# Substitutions in an antibody against a phenylalanine–tRNA ligase domain

An aspartate in a loop of the target offers its charged side chain to a cluster of antibody hydrogen-bond donors. The target is the B5 domain of the phenylalanine–tRNA ligase beta subunit from Paramagnetospirillum magneticum, and the binder is an antibody Fv. All structures and binding outcomes here are computed, not measured.

Target sequence: DWQKSIVLRPNRVAELGGVEVSTQRMETILNDLGCAVAEHADGLLVNPPSWRGDITAEHDLVEEVIRINGYDNIPA

Starting antibody: VH: QVQLVQSGAEVKKPGSSVKVSCKASGGTLSKPPISWVRQAPGQGLEYLGEVYPAVGITNYNKKFKGRVTITADKSTSTAYMELSSLRSEDTAVYYCARRIYLSDGNRNNNDYWGQGTMVTVSS VL: DVVMTQSPLSLPVTLGQPASISCRSSQSLLNDNGNTYLNWFQQRPGQSPRRLIYKVSNRDSGVPDRFSGSGSGTDFTLKISRVEAEDVGVYYCMQLTIWPITFGQGTKLEIK

Predicted complex (target, then binder):
């Protein structure tokens, strides 16, 4: 059973990406990408969809959050 | 307001099994883990395990040596705890609870407990 | 498993006076992320437990400010600055830093 859950710590998005993203916004982004998301003591527990074998670690989730959040906020 | 409503009291013989249900009302079961805790008469609290319904992961206290099975049905917003090979020492009130431990910084992160289900194991 | 030892187990207190409950863990509760997952619960007579304090010192919403938590490592304390009649019940510490989650044996607070 390959289904893999990853703990995403909210502060890692700020630390690695240099942007502030709310936990609620992270959850929305990840749900829209097809991830299942649960509450975890250290942040979010994230289960990527089966077709996203490229998402295997916390940093992959951070990159997805930063990319989608930045895309939605592109200045004119 | 989420309420957790548990199934009614049970009287069981040693060696049998019990399955307690825990239905979320006024909300959903899915984001937080659902924990199961028991309390023998006049005694303290003991953790059995938990399920994360959103991701389908369970964690069990190994003290119960495979006798406990915890499941969740998201379509009915109901979690279940089954304890097999019952012994007299399993006589207790069984609680389900959500958010007995807290993730970061989210406001309104209070815990919620079911009313408890008395399970009596006697011959 | 981490053993959580509470002291005292029975705590008679005069109304309006302070109360202090100690909880000691058999292992440090500081995790690799710098978090210490030590919670306090209150169980009033005939009721389900209710969390008062999470992560050592943070009060839950609706918990009076006369309740405070402190400590680090293996030694933790719950204090009630002025005990009121509604504070009667059993208090439990709980840790979740190290699986499985374990509780202290409880401290019964009574008004004398």

Numbering runs sequentially along each chain. The aspartate, target Asp42, accepts hydrogen bonds from light-chain Asn33, Asn35 and Tyr37. Heavy-chain Tyr52, Ala54 and Val55 cover the target strands around Ala38 and Leu45, while heavy-chain Lys31 and Arg99 form salt bridges with target Glu27 and Glu39, respectively. Each mutant is made from, and compared with, the baseline, meaning the best design so far.

1. Light-chain Asn33→Asp is evaluated for binding, and the prediction is strongly unfavorable. Asparagine hydrogen-bonds to target Arg9 and Asp42, whereas the mutant cannot be placed reliably. Aspartate could suit Arg9, but it lacks a donor and probably repels Asp42.

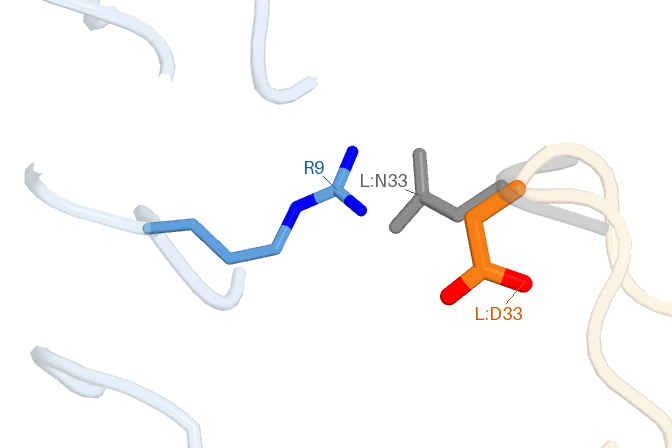
Light-chain Asn33→Asp near target Arg9, with the old binder overlaid on the new pose; old side chains are gray, new ones orange and target residues blue. These views use one predicted model apiece and draw its polar contacts as dashes; the text follows the consensus of the predictions, so the two can differ.

2. With heavy-chain Pro32→Ser/Leu102→Gly, predicted binding stays put. Serine rests against target Glu39 as proline does, and glycine gives up only a glancing contact with target Ala41.

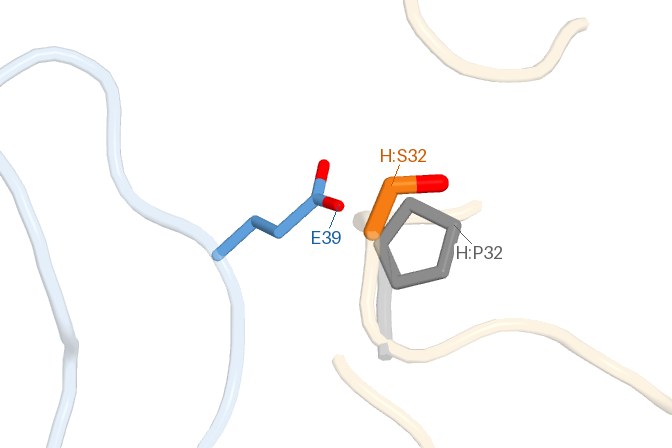
Heavy-chain Pro32→Ser beside target Glu39.

3. Versus the baseline, heavy-chain Tyr101→Phe/Asp111→Glu is predicted to bind about equally well. Phenylalanine extends the contact from target Ala41 to Glu39 and His40, while position 111 stays off the interface. Heavy-chain Arg99 loses its salt bridge and Val55 leaves target Leu45, perhaps cancelling the gains.

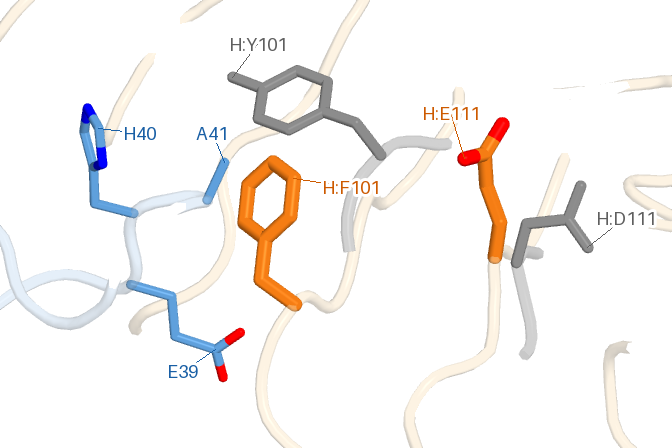
Heavy-chain Tyr101→Phe/Asp111→Glu with target Glu39, His40 and Ala41, the old binder overlaid on the new pose.

4. For heavy-chain Lys31→Arg/Tyr52→His, the computed verdict is unfavorable. Lysine pairs with target Glu27 and tyrosine covers target Leu45, but their replacements have no dependable modelled position. Neither can be blamed separately.

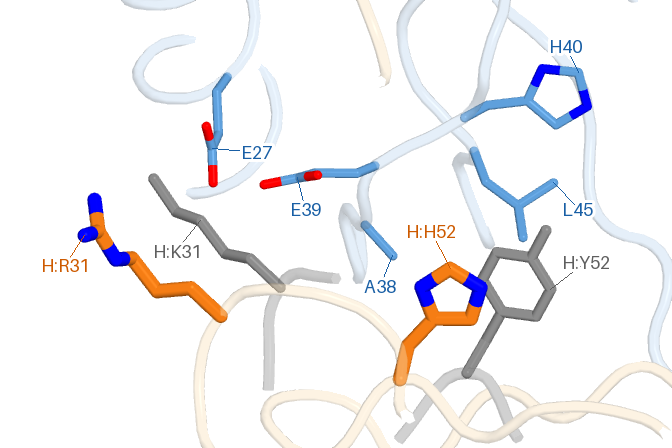
Heavy-chain Lys31→Arg/Tyr52→His with target Glu27, Glu39 and Leu45.

5. If you make heavy-chain Pro32→Gly/Asp111→Glu, predicted binding goes up. Glycine only grazes target Glu39, where proline packs, and position 111 still has no lasting contact. Light-chain Asn33 gains packing against target Arg9. A more flexible loop may help, but neither substitution is isolated. Both enter the baseline.

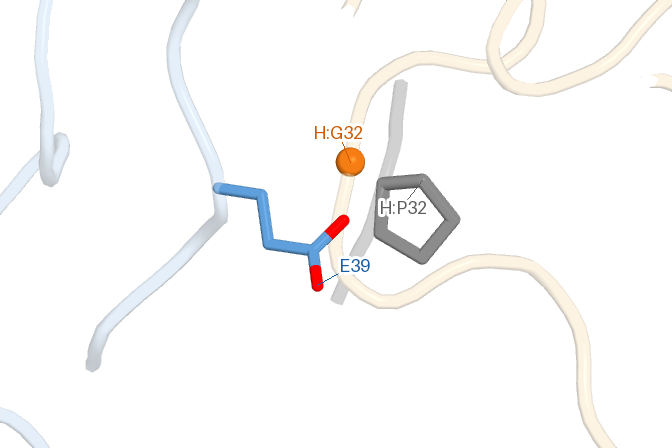
Heavy-chain Pro32→Gly beside target Glu39.

6. Against this baseline, light-chain Asn33→Thr/Leu96→Ile is expected to be the weaker binder. Threonine still touches target Arg9 but hydrogen-bonds to Asp42 instead, and position 96 remains out of contact. Heavy-chain Lys31 loses its salt bridge, yet light-chain Asp32 gains one with target Arg9, so the contacts give no clear explanation.

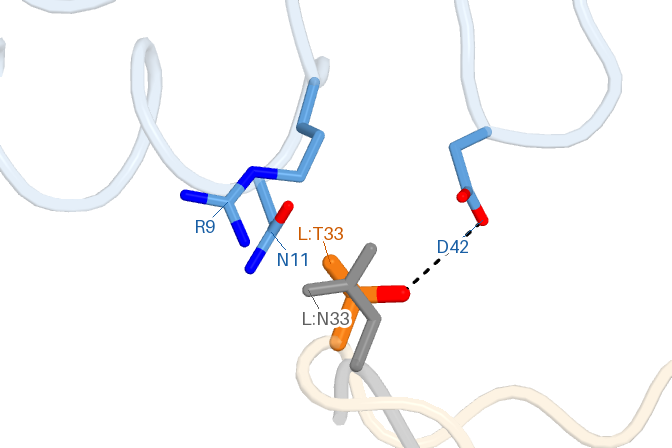
Light-chain Asn33→Thr with target Arg9, Asn11 and Asp42.

7. Heavy-chain Gly32→Tyr/Ser103→Val with light-chain Asn31→His receives a strongly unfavorable prediction. In the baseline, Asn31 hydrogen-bonds to target Asp42, while the other two positions make little or no contact. The mutant has no convincing arrangement, so crowding by tyrosine or loss of that bond is conjecture.

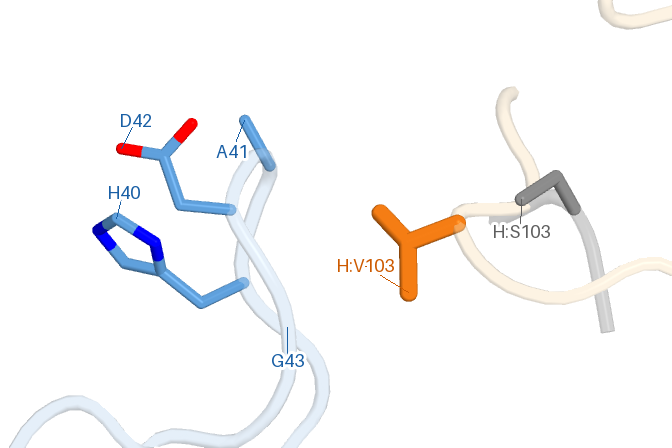
Heavy-chain Ser103→Val near target His40, Ala41 and Asp42, the old binder overlaid on the new pose.

8. With heavy-chain Ile57→Ser/Tyr101→Ile and light-chain Leu96→Tyr, predicted binding falls sharply. Ile57 originally touches target Ser5, Tyr101 covers target Ala41, and Leu96 has no stable target partner. Lost packing or added bulk could be responsible, but the new complex is too uncertain to tell.

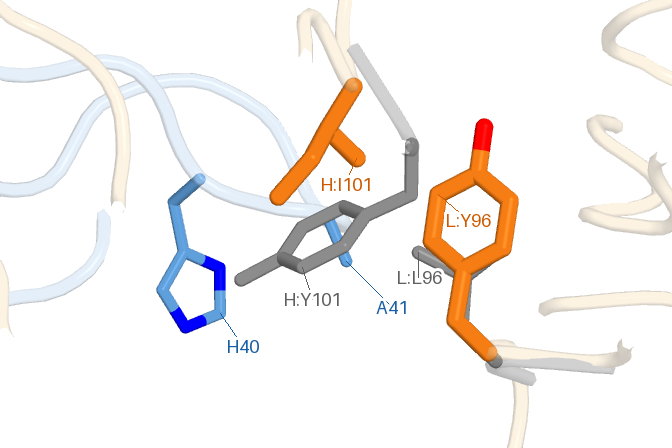
Heavy-chain Tyr101→Ile and light-chain Leu96→Tyr with target His40 and Ala41, the old binder overlaid on the new pose.

9. Heavy-chain Val55→Leu with light-chain Asn33→Glu is predicted to be a far weaker binder than the baseline. Valine fits against target Ala36, Val37, Ala38, Leu45 and Asn47, and asparagine bonds to target Arg9. No reliable structure emerges. Leucine may be too large, and glutamate may repel target Asp42.

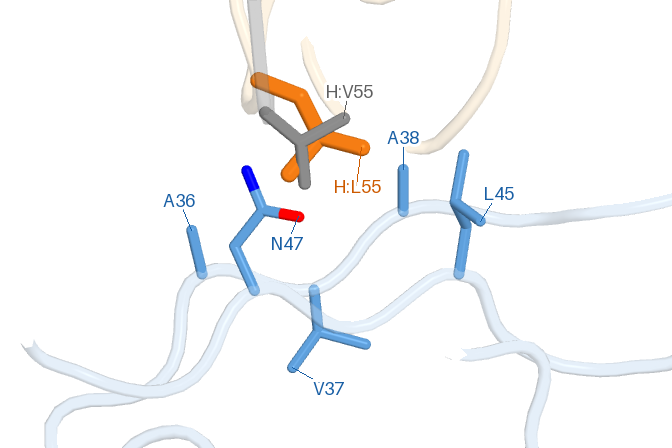
Heavy-chain Val55→Leu with target Ala36, Ala38, Leu45 and Asn47.

10. For light-chain Asn31→Arg/Tyr37→His, the computed call is unfavorable. Arginine turns a hydrogen bond with target Asp42 into a salt bridge. Histidine keeps tyrosine's bond to Asp42 but loses the one to the target Ala41 backbone. An added charge pair does not guarantee improvement.

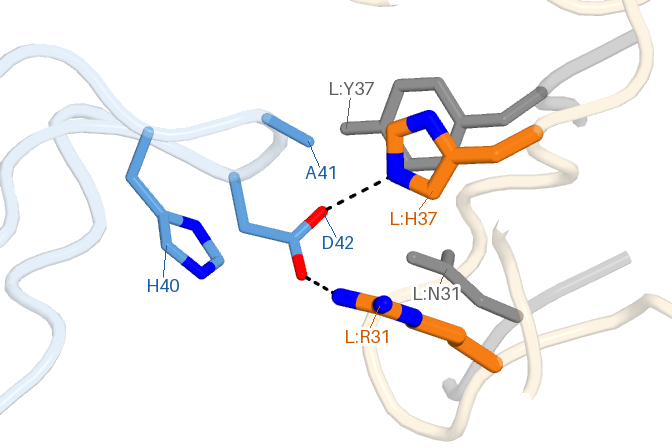
Light-chain Asn31→Arg/Tyr37→His with target His40, Ala41 and Asp42.

11. If you combine heavy-chain Tyr52→Met/Arg107→Tyr with light-chain Asn33→Asp, predicted binding drops steeply. Beforehand, Tyr52 covers target Ala38 and Leu45, Asn33 bonds to target Arg9, and Arg107 has no persistent contact. The new contacts are unresolved, though mutant 1 makes the aspartate a suspect.

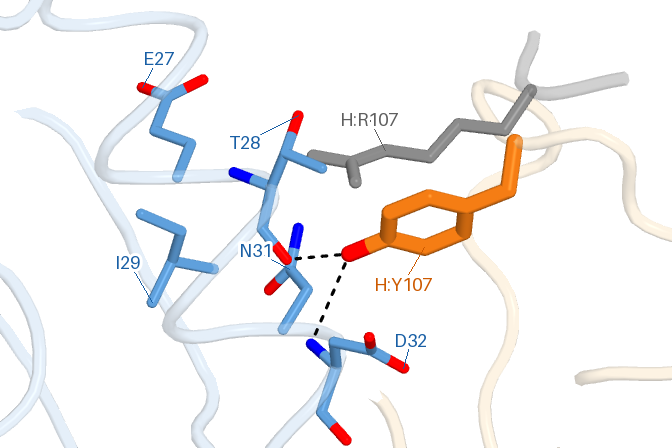
Heavy-chain Arg107→Tyr near target Glu27, Thr28 and Asp32, the old binder overlaid on the new pose.

12. Versus the baseline, light-chain Tyr37→His alone is predicted to be the stronger binder, and it is carried forward. Histidine makes fewer contacts but retains the packing on target Ala41 and the hydrogen bond to Asp42. A compact polar ring may fit this loop better. The comparison also points to light-chain Arg31 as the liability in mutant 10.

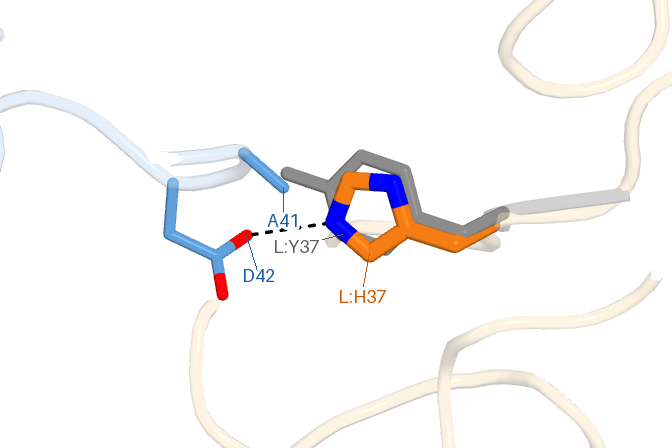
Light-chain Tyr37→His beside target Ala41 and Asp42.

13. Light-chain Asn33→Asp is evaluated on the new baseline, and the prediction is unfavorable. Asparagine hydrogen-bonds to both target Arg9 and Asp42. Aspartate forms a salt bridge with Arg9 but brings its negative charge close to Asp42, and heavy-chain Arg99 loses its bridge to target Glu39. Repulsion plausibly outweighs the new attraction.

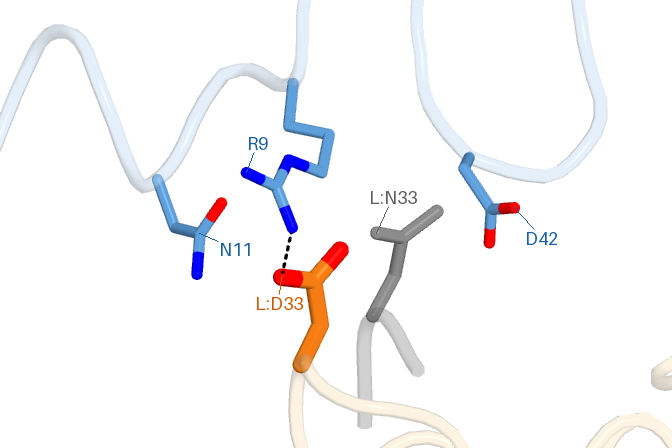
Light-chain Asn33→Asp with target Arg9, Asn11 and Asp42.

14. With heavy-chain Gly56→Asp, predicted binding is essentially unchanged. Glycine makes no lasting contact, and aspartate merely brushes target Gln3. Elsewhere, heavy-chain Asp104 gains a hydrogen bond to target Gln24 while heavy-chain Arg99 loses its salt bridge, possibly an even trade.

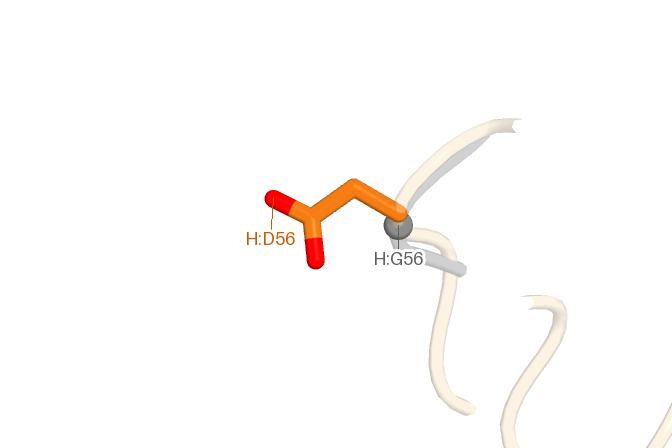
Heavy-chain Gly56→Asp, with no target residue near enough to draw.

15. Heavy-chain Ile57→Val is expected to bind about as well as the baseline. The shorter side chain exchanges target Ser5 for Leu45, and heavy-chain Val55 gains a backbone hydrogen bond with target Asn47. Heavy-chain Leu102 meanwhile leaves target His40. The baseline stands.

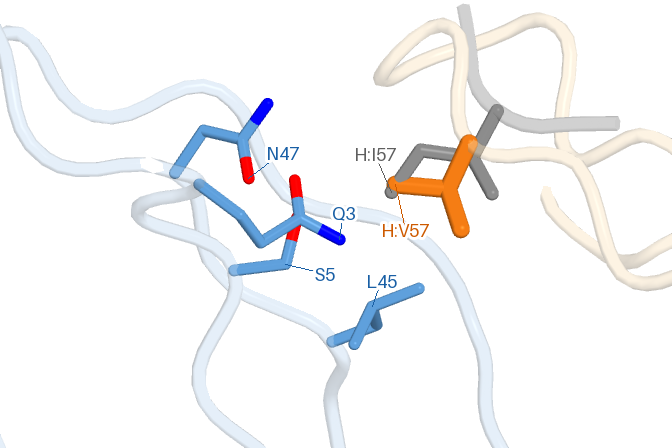
Heavy-chain Ile57→Val with target Ser5, Leu45 and Asn47.

16. For heavy-chain Ile57→Val/Arg99→Gln/Leu102→Gly, the computed call is favorable, and all three are kept. Valine again moves from target Ser5 to Leu45. Glutamine replaces the salt bridge to target Glu39 with a hydrogen bond, and glycine gives up leucine's packing on target Glu39 and His40. Since valine alone is neutral, the gain probably requires at least one of the other substitutions.

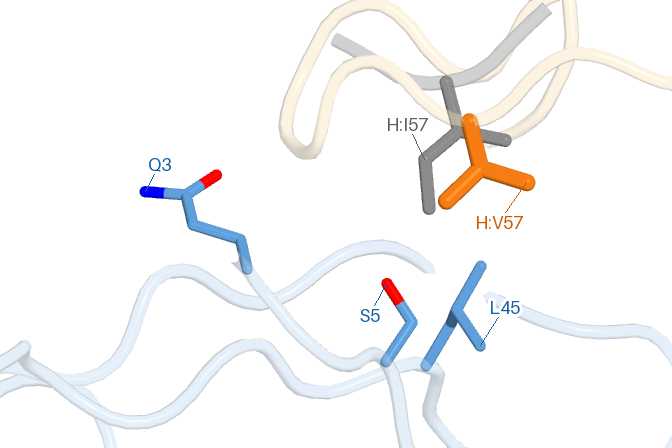
Heavy-chain Ile57→Val with target Gln3, Ser5 and Leu45.

17. If you make heavy-chain Ala54→Met with light-chain Asn31→His/Asn33→Gln, predicted binding goes far down. Methionine keeps alanine's contact with target Ala38, but heavy-chain Val55 leaves target Leu45 and Asn47, and heavy-chain Gln99 releases target Glu39. Both light-chain replacements lose their hydrogen bonds to target Asp42 and touch only Arg9, histidine faintly. Any of these losses could contribute.

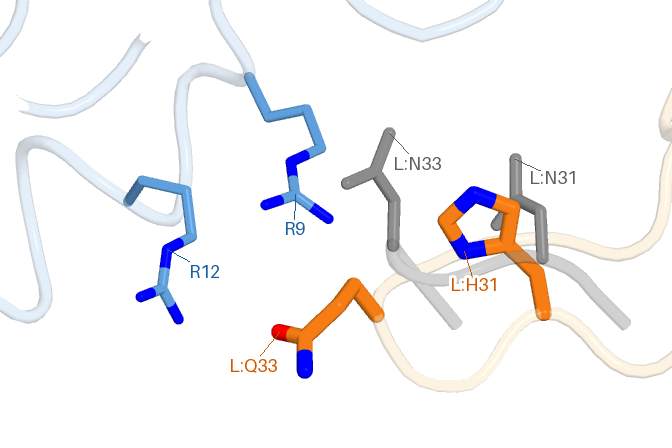
Light-chain Asn31→His/Asn33→Gln near target Arg9 and Arg12, the old binder overlaid on the new pose.

The best design is mutant 16, which carries heavy-chain Pro32→Gly/Ile57→Val/Arg99→Gln/Leu102→Gly/Asp111→Glu and light-chain Tyr37→His. It is predicted to bind far better than the starting antibody, and its interface is modelled with moderate confidence.

Final antibody: VH: QVQLVQSGAEVKKPGSSVKVSCKASGGTLSKGPISWVRQAPGQGLEYLGEVYPAVGVTNYNKKFKGRVTITADKSTSTAYMELSSLRSEDTAVYYCARQIYGSDGNRNNNEYWGQGTMVTVSS VL: DVVMTQSPLSLPVTLGQPASISCRSSQSLLNDNGNTHLNWFQQRPGQSPRRLIYKVSNRDSGVPDRFSGSGSGTDFTLKISRVEAEDVGVYYCMQLTIWPITFGQGTKLEIK

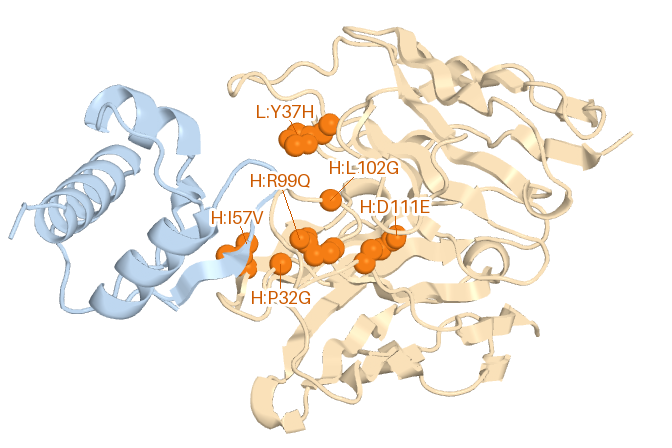
The final complex, with the target pale blue, the antibody pale orange and side chains that differ from the start as orange spheres.

At target Asp42, the predictions favor compact, neutral hydrogen-bond donors: light-chain Asn31, Asn33, Asn35 and His37. Asparagine seems especially suited to position 33 because its amide can both donate to target Asp42 and accept from target Arg9. Aspartate there is disfavored on its own, and every mutant that replaces light-chain Asn31 or Asn33 fares worse.

Over the target strands around Ala38 and Leu45, the favored surface combines aromatic heavy-chain Tyr52 with small, nonpolar Ala54, Val55 and Val57. Enlarging position 54 or 55, or replacing Tyr52, appears risky, although these changes occur only in combinations.

Target Glu39 is held by the backbone of heavy-chain Lys31 and by hydrogen bonds from heavy-chain Gln99 and Asn109, while the ring of heavy-chain Tyr101 covers target Ala41. Glycines at heavy-chain 32 and 102 accompany gains without being shown to cause them. Overall, the predictions favor close packing and neutral polar partners, and they discourage adding charge beside target Asp42 merely to make a salt bridge.